Fitting a helical minibinder to a UPF0235 protein

How does a binder grip a helix that offers few large side chains to hold? The site on UPF0235 protein EGYY_09690, from Eggerthellaceae, mixes glycine and alanine with leucines and a tryptophan, with acidic residues nearby. A binder has to cover this uneven, greasy surface without stranding polar groups away from water.

Target sequence: MAADTTYLSVHVTPRAGRDEVAGVKTFPDGEAVCVRVCAPPDGGKANKAVCKLIAEALGIPKSRVNVNAGHTSRRKRLAVECASELVTGWVAALPQA

Starting minibinder, 63 residues: QLRPTSRRFQRESPETQELIRQAVEIARPAYLRAERRGGSYRAVYRAFIRALRRLLRERRRRA

Predicted structure:
């Protein structure tokens, strides 16, 4: 029925040399997972790349990760359809960016 | 190494926090290997995630 949805804040660096998760950083507006994507900053390509990258990292289907807020911002909130424990554990294991 | 200052981590039960810590230990050899090579940590995080998913599943089965 209603799937468990866990929200994840990310900071996106576009036009990078490769798609990668760089780590976690504390920003003035809170903690965010830093991701780098080759895609340009505009349009849905960057958003698709970010969602794909997070889904691959968590071992879940791409369709389970979607942008919830910040579609045109480098600071985005993702809706991740999985158990909060998985997201929490993954974030806890990431290095400082 | 776990970062206990995460608000998200702090809200999990002590049991879940312990399972996460165990998954970190399972993935530690892969992490150390990646550090020595200076390479990508993607495989390390996959190993960690695989371990955590298994531990969560096993806890549920045992209950």
């Amino acid at each position: 029925m209603a799937a468990d949805t866990t929200y994840l804040s990310v900071h996106v660096t576009p036009r990078a040399g490769r798609d990668e998760v760089a780590g976690v950083k504390t920003f003035p507006d809170g903690e965010a997972v830093c991701v780098r994507v080759c895609a340009p900053p505009d349009g849905g390509k960057a958003n698709k790349a970010v969602c794909k990258l997070i889904a691959e990292a968590l071992g879940i289907p791409k369709s389970r990760v979607n942008v919830n807020a910040g579609h045109t911002s480098r600071r985005k909130r993702l809706a991740v359809e999985c158990a909060s424990e998985l997201v929490t554990g993954w974030v806890a294991a990431l290095p400082q960016a | 190494q776990l970062r206990p200052t995460s608000r998200r981590f702090q809200r999990e039960s002590p049991e879940t926090q312990e399972l996460i810590r165990q998954a970190v230990e399972i993935a530690r050899p892969a992490y150390l290997r990646a550090e020595r090579r200076g390479g990508s940590y993607r495989a390390v995080y996959r190993a960690f995630i695989r371990a955590l998913r298994r531990l969560l599943r096993e806890r549920r089965r045992r209950a």

All structures and outcomes here are computed predictions, not measurements. Each design modifies the parent, meaning the best design so far.

Q: Binder I49, in helix 3, rests against target L58, L86 and W90, while loop residue R3 grazes target A92. What does R3->L/I49->W do?

A: It underperforms in silico, with no reliable bound arrangement. Tryptophan may be too large for the space isoleucine fills, though the loop change could also contribute.

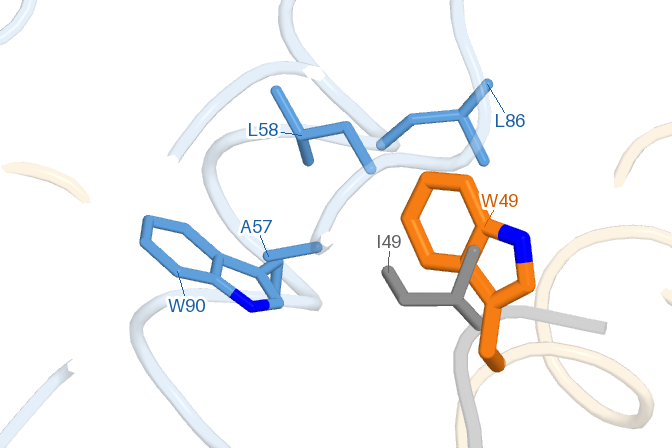
Binder I49->W near target L58, L86 and W90, with the old side chain gray, the new one orange and target residues blue. These views use one predicted model apiece and draw its polar contacts as dashes; the discussion ignores those that don't recur across predictions.

Q: What about R8->I/I49->Y? This puts tyrosine at the same hydrophobic patch and replaces binder R8 in helix 1, which touches target T88 and hydrogen-bonds to the backbone of target Y7.

A: Predicted binding is weaker, and the binder's placement is uncertain. Both aromatic replacements may crowd position 49, but neither is tested alone.

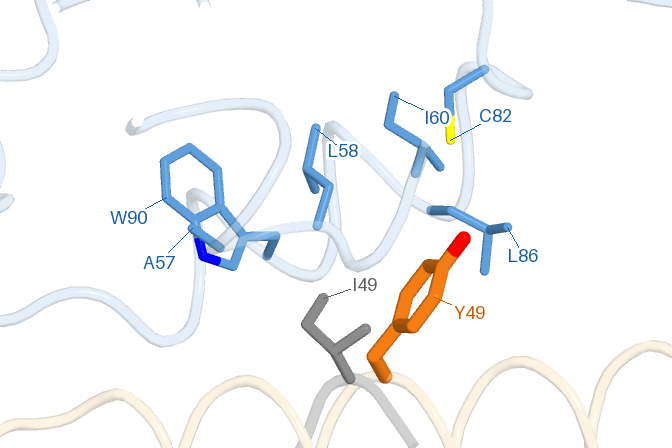
Binder I49->Y near target L58, L86 and W90.

Q: Binder S6, in a loop, brushes target E31, and F9 in helix 1 lies against target T88. How does S6->H/F9->Y fare?

A: The pair is predicted to be tolerated, and the parent stays. H6 meets target V24, V91 and A92 and hydrogen-bonds to the V91 backbone, while Y9 touches target A92. These added contacts bring no evident benefit.

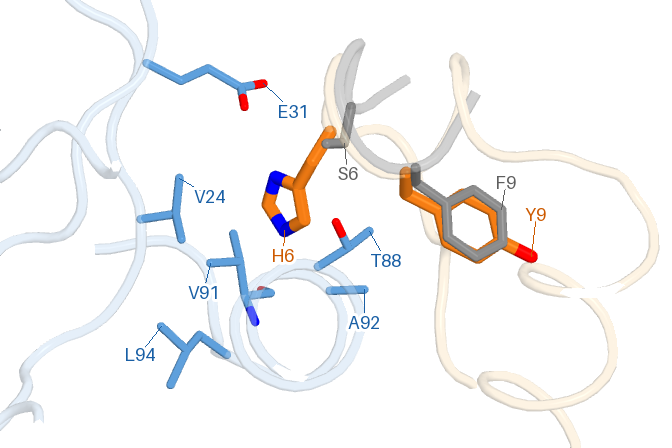
Binder S6->H/F9->Y near target V24, T88, V91 and A92.

Q: Does L2->D/F9->Y behave differently? It again alters the ring beside target T88, now alongside a binder loop residue with no consistent target contact.

A: This design is a poorer predicted binder, without a dependable pose. Since Y9 is tolerated alongside H6, suspicion falls on the new aspartate, although H6 may have masked a cost.

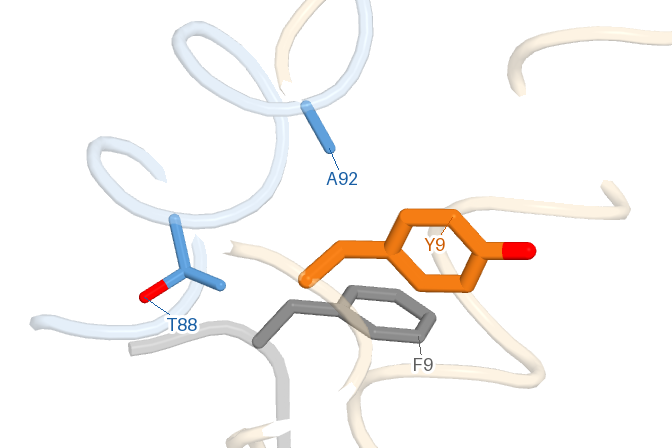
Binder F9->Y laid onto the parent's pose, beside target T88 and A92.

Q: In binder helix 3, V44 has no regular partner and L52 sits against target L86 and G89. What comes of V44->Y/L52->F?

A: The modelled interface improves greatly, and this becomes the parent. Y44 hydrogen-bonds to the backbone of target A93. F52 keeps leucine's partners, and its ring probably covers the exposed glycine more fully. Either change could drive the gain. Elsewhere, binder T16 gains a hydrogen bond to target E85, binder Y45 bonds to the target V21 backbone, and binder V24 meets target A93, while R8 loses its bond to target Y7.

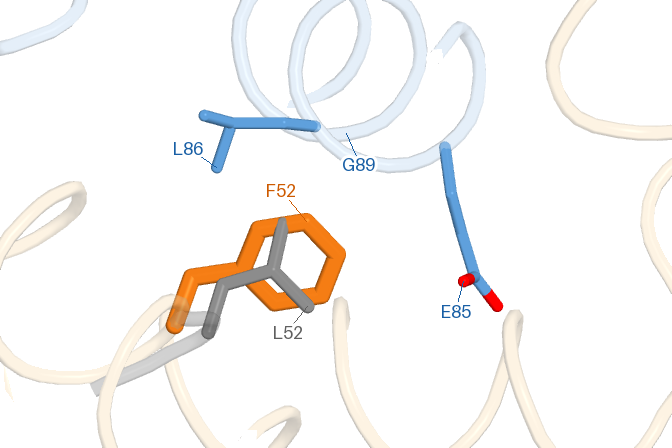
Binder L52->F near target E85, L86 and G89.

Q: Binder Y31 in helix 2 leans on target P95, while loop residue T5 makes no lasting contact. What does T5->N/Y31->F do?

A: Predicted binding is about the same, so the parent is kept. N5 finds no partner and F31 still meets the proline, suggesting that this contact does not need the hydroxyl.

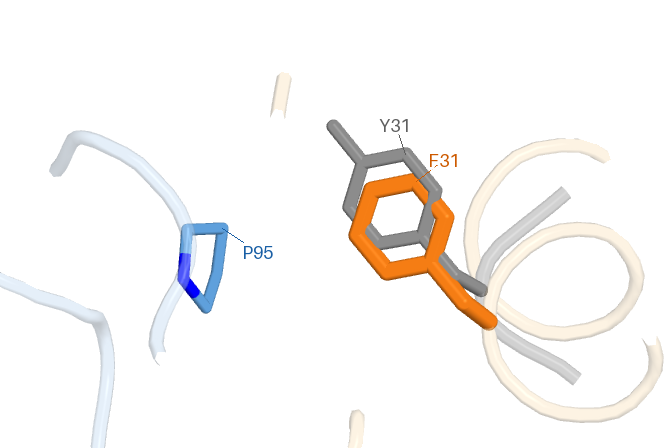
Binder Y31->F beside target P95.

Q: Binder loop residue E12 touches target T88 and sits near target E85, while E15 in helix 2 has no stable partner. How does E12->R/E15->D fare?

A: It outperforms the parent in silico, and both changes carry forward. R12 still touches target T88 and now hydrogen-bonds to its backbone, D15 stays unengaged, and binder L56 picks up target L86. Relief of repulsion between the glutamates is a plausible reason, though R12 is not tested alone.

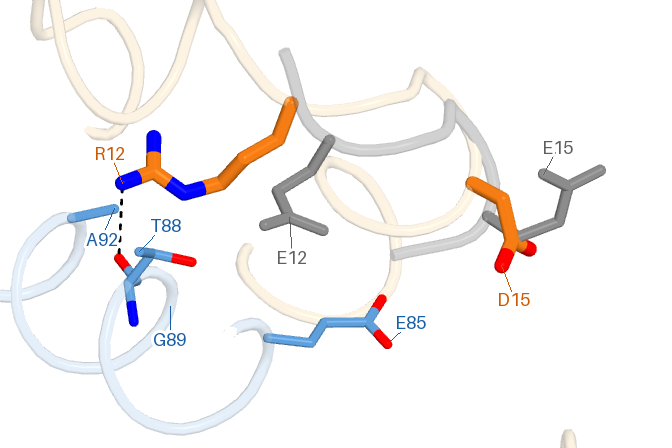
Binder E12->R/E15->D near target E85 and T88.

Q: Binder Y44 touches target A93 and bonds to its backbone, and F48, a turn along helix 3, covers target G89, W90 and A93. What follows from Y44->F/F48->V?

A: Predicted binding is far weaker, and no convincing complex emerges. Phenylalanine cannot make tyrosine's hydrogen bond, and valine probably falls short of the target's small residues.

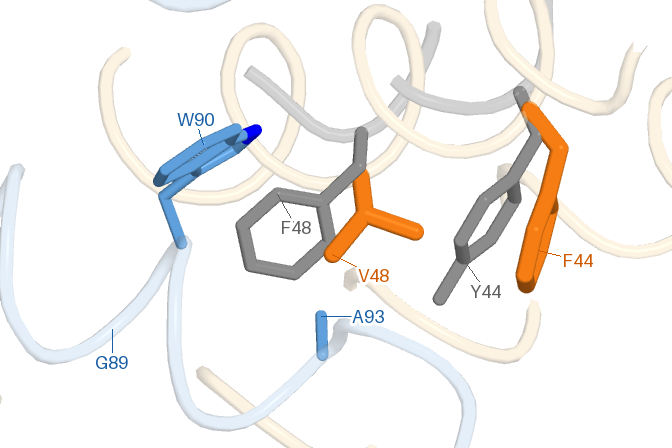
Binder Y44->F/F48->V laid onto the parent's pose, near target G89, W90 and A93.

Q: In helix 3, binder Y45 contacts target V21, L94 and P95 and bonds to the V21 backbone. Binder R53 touches target L86 and bonds to the backbone of target L58 and G59. What about Y45->F/R53->A?

A: The modelled interface deteriorates sharply. F45 keeps the packing without the hydrogen bond, and A53 only skims target L86. The lost backbone bonds are the likely cost, despite a new one from binder R42 to target D19.

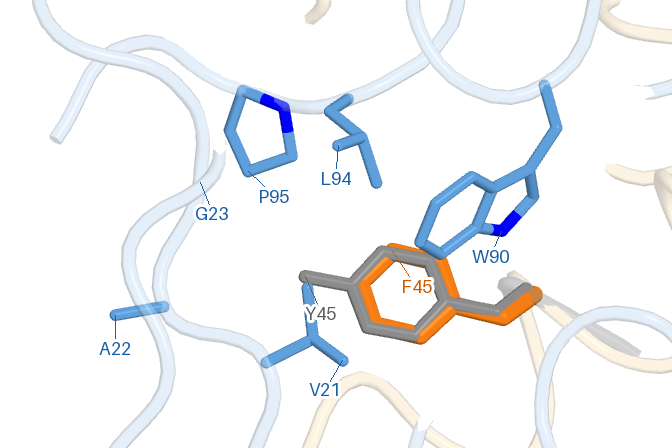
Binder Y45->F near target V21, L94 and P95.

Q: Binder I20 in helix 2 meets target G89 and A92, and F52 covers target L86 and G89. What does I20->V/F52->R do?

A: The pair is predicted to be severely damaging, leaving the pose unresolved. Arginine would bring a charge onto a nonpolar patch, and the shorter valine may loosen the packing beside it.

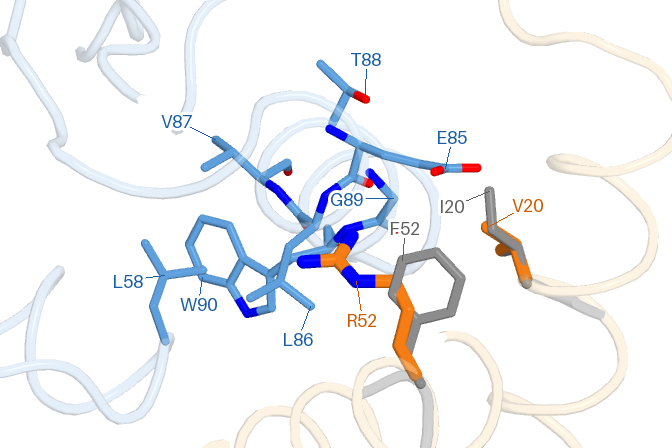
Binder I20->V/F52->R laid onto the parent's pose, near target E85, L86 and G89.

Q: What happens with F52->V alone, which keeps a hydrophobic side chain facing target L86 and G89?

A: The result is a much poorer predicted binder that cannot be placed reliably. Greasiness alone appears insufficient here. Valine probably lacks the reach, and its branching is also less suited to a helix.

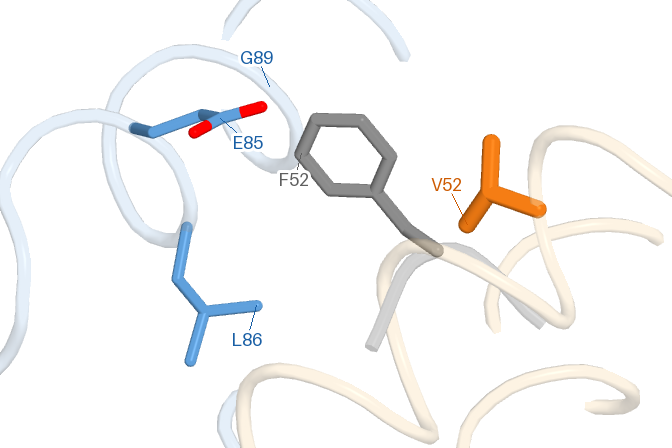
Binder F52->V near target E85, L86 and G89.

Q: Binder R7 in helix 1 only grazes target E31, and Y44 bonds to the backbone of target A93. How does R7->N/Y44->F fare?

A: It underperforms by a wide margin in silico, with no clear binding mode. Both designs containing F44 suffer, which points toward the tyrosine hydroxyl, although each carries another change.

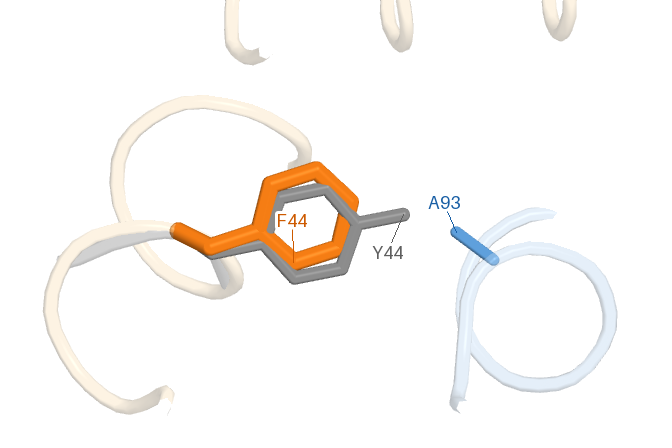
Binder Y44->F beside target A93.

Q: Binder T16 in helix 2 touches and hydrogen-bonds to target E85, while F48 spans target G89, W90 and A93. What comes of T16->N/F48->M?

A: Predicted binding is much weaker, and the docking is uncertain. Flexible methionine may be a poor substitute for a flat ring, and asparagine may miss threonine's bonding geometry. The effects cannot be separated.

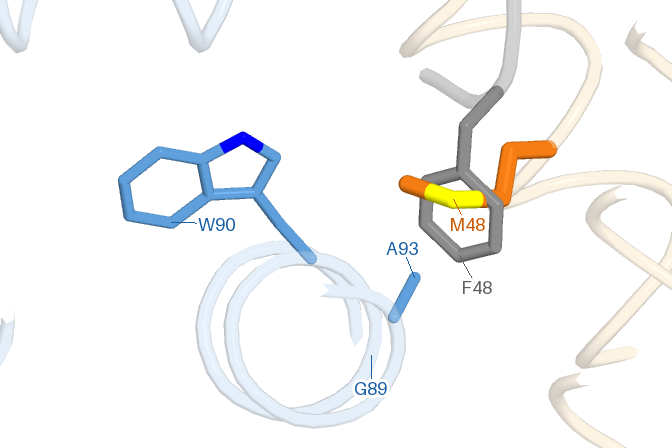
Binder F48->M near target G89, W90 and A93.

Q: Binder F52 lies over target L86 and G89, and L56, a turn further along, rests on target E85 and L86. What about F52->Y/L56->K?

A: This is predicted to be highly damaging, and no trustworthy pose results. Lysine could in principle pair with the glutamate, but both changes put polar groups near target L86, where shedding water is probably costly.

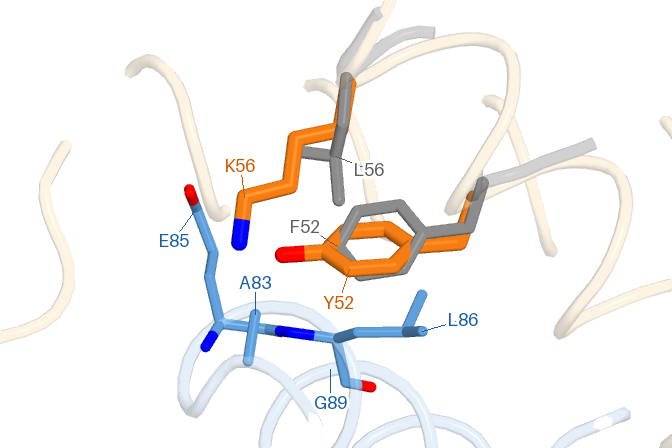
Binder F52->Y/L56->K laid onto the parent's pose, near target E85, L86 and G89.

Q: Binder F9 now rests on target A92, and R42 in helix 3 forms a salt bridge with target E56. What does F9->Y/R42->Q do?

A: The modelled interface deteriorates. Neither new residue holds a consistent contact. With Y9 tolerated in an earlier design, the lost charge pair is a reasonable suspect, though the lost packing may matter too.

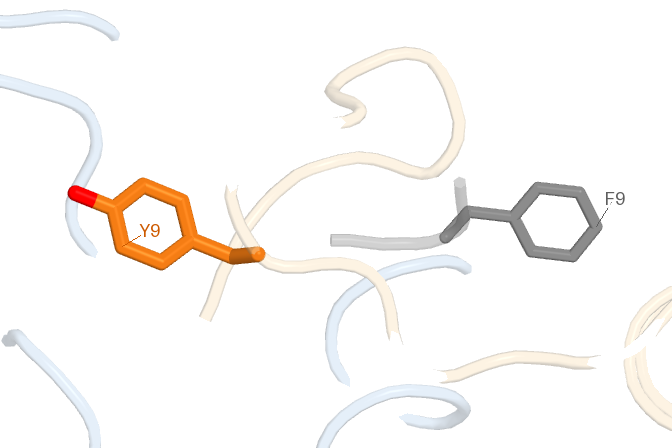
Binder F9->Y with the parent laid onto the new pose, and no target residue near enough to draw.

Q: Binder R53 bonds to the backbone of target L58 and G59, and R59, later in helix 3, pairs with target E85. How does R53->Q/R59->K fare?

A: Predicted binding is far weaker. K59 preserves the salt bridge and Q53 still touches target L86, but the backbone bonds vanish and binder L56 slips off that leucine. Together with the alanine design, this suggests that position 53 needs arginine's reach and hydrogen-bond donors.

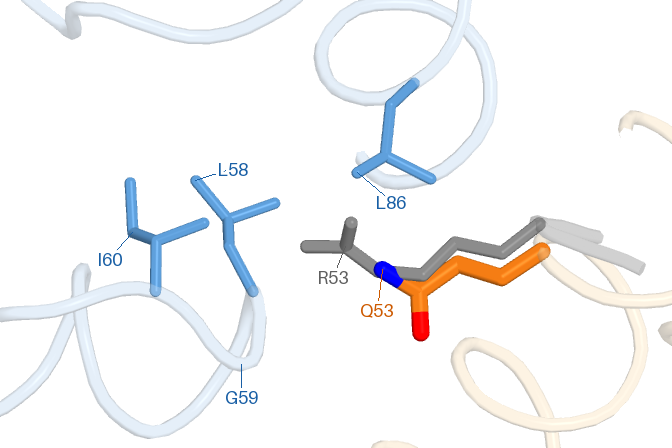
Binder R53->Q near target L58, G59 and L86.

Q: Binder Y45 lies against target V21, L94 and P95 and bonds to the V21 backbone. What follows from Y45->N?

A: The change is predicted to be advantageous and is kept. N45 gives up those contacts and hydrogen-bonds to target W90. Binder Q1 gains a backbone-to-backbone bond with target Q96, and R8 a salt bridge with target E31. The smaller polar side chain may satisfy the tryptophan while letting the binder settle differently.

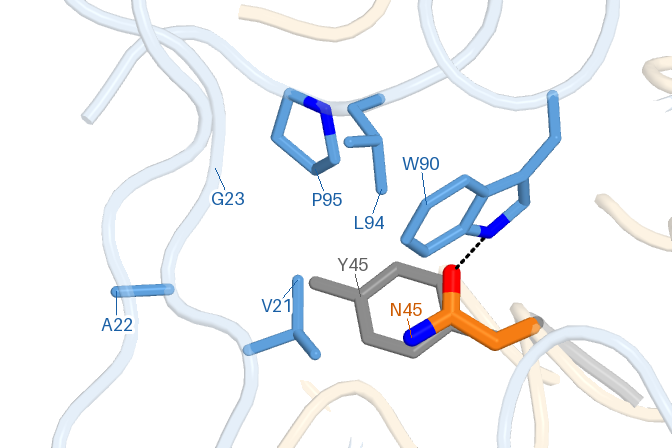
Binder Y45->N near target V21, W90, L94 and P95.

The best design carries E12->R/E15->D/V44->Y/Y45->N/L52->F. It far outperforms the start in silico, and its interface is modelled with confidence.

Final sequence: QLRPTSRRFQRRSPDTQELIRQAVEIARPAYLRAERRGGSYRAYNRAFIRAFRRLLRERRRRA

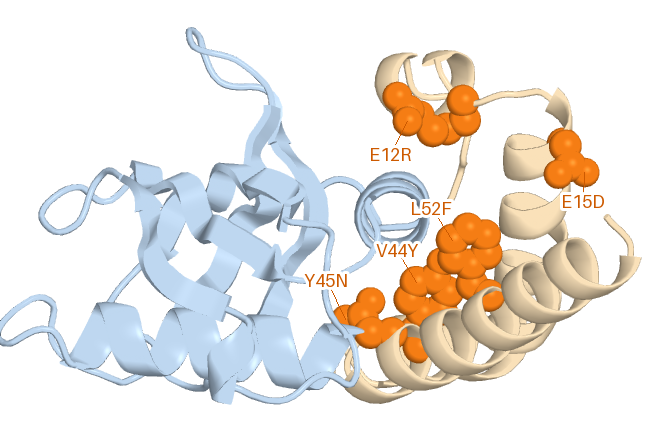
The final complex, with the target pale blue, the binder pale orange and side chains that differ from the start as orange spheres.

The predictions favor a hydrophobic stripe on binder helix 3: phenylalanines at 48 and 52 over target G89, with aliphatic I49 and L56 around target L86. Around it they favor well-placed hydrogen bonds, from Y44 to the target A93 backbone, from N45 to target W90, and from R53 to the target L58 and G59 backbone. At the rim, binder R8, R42 and R59 pair with target E31, E56 and E85 respectively, and binder T16 also bonds to that last glutamate.

Most changes come in pairs, so the firmest lessons are the preferences for asparagine over tyrosine at 45 and phenylalanine over valine at 52. More tentatively, the predictions argue against bulky aromatics at 49, losing the ring at 48, polar groups at 52 or 56, removing the hydroxyl at 44, shortening R53, and placing an acid near target E85.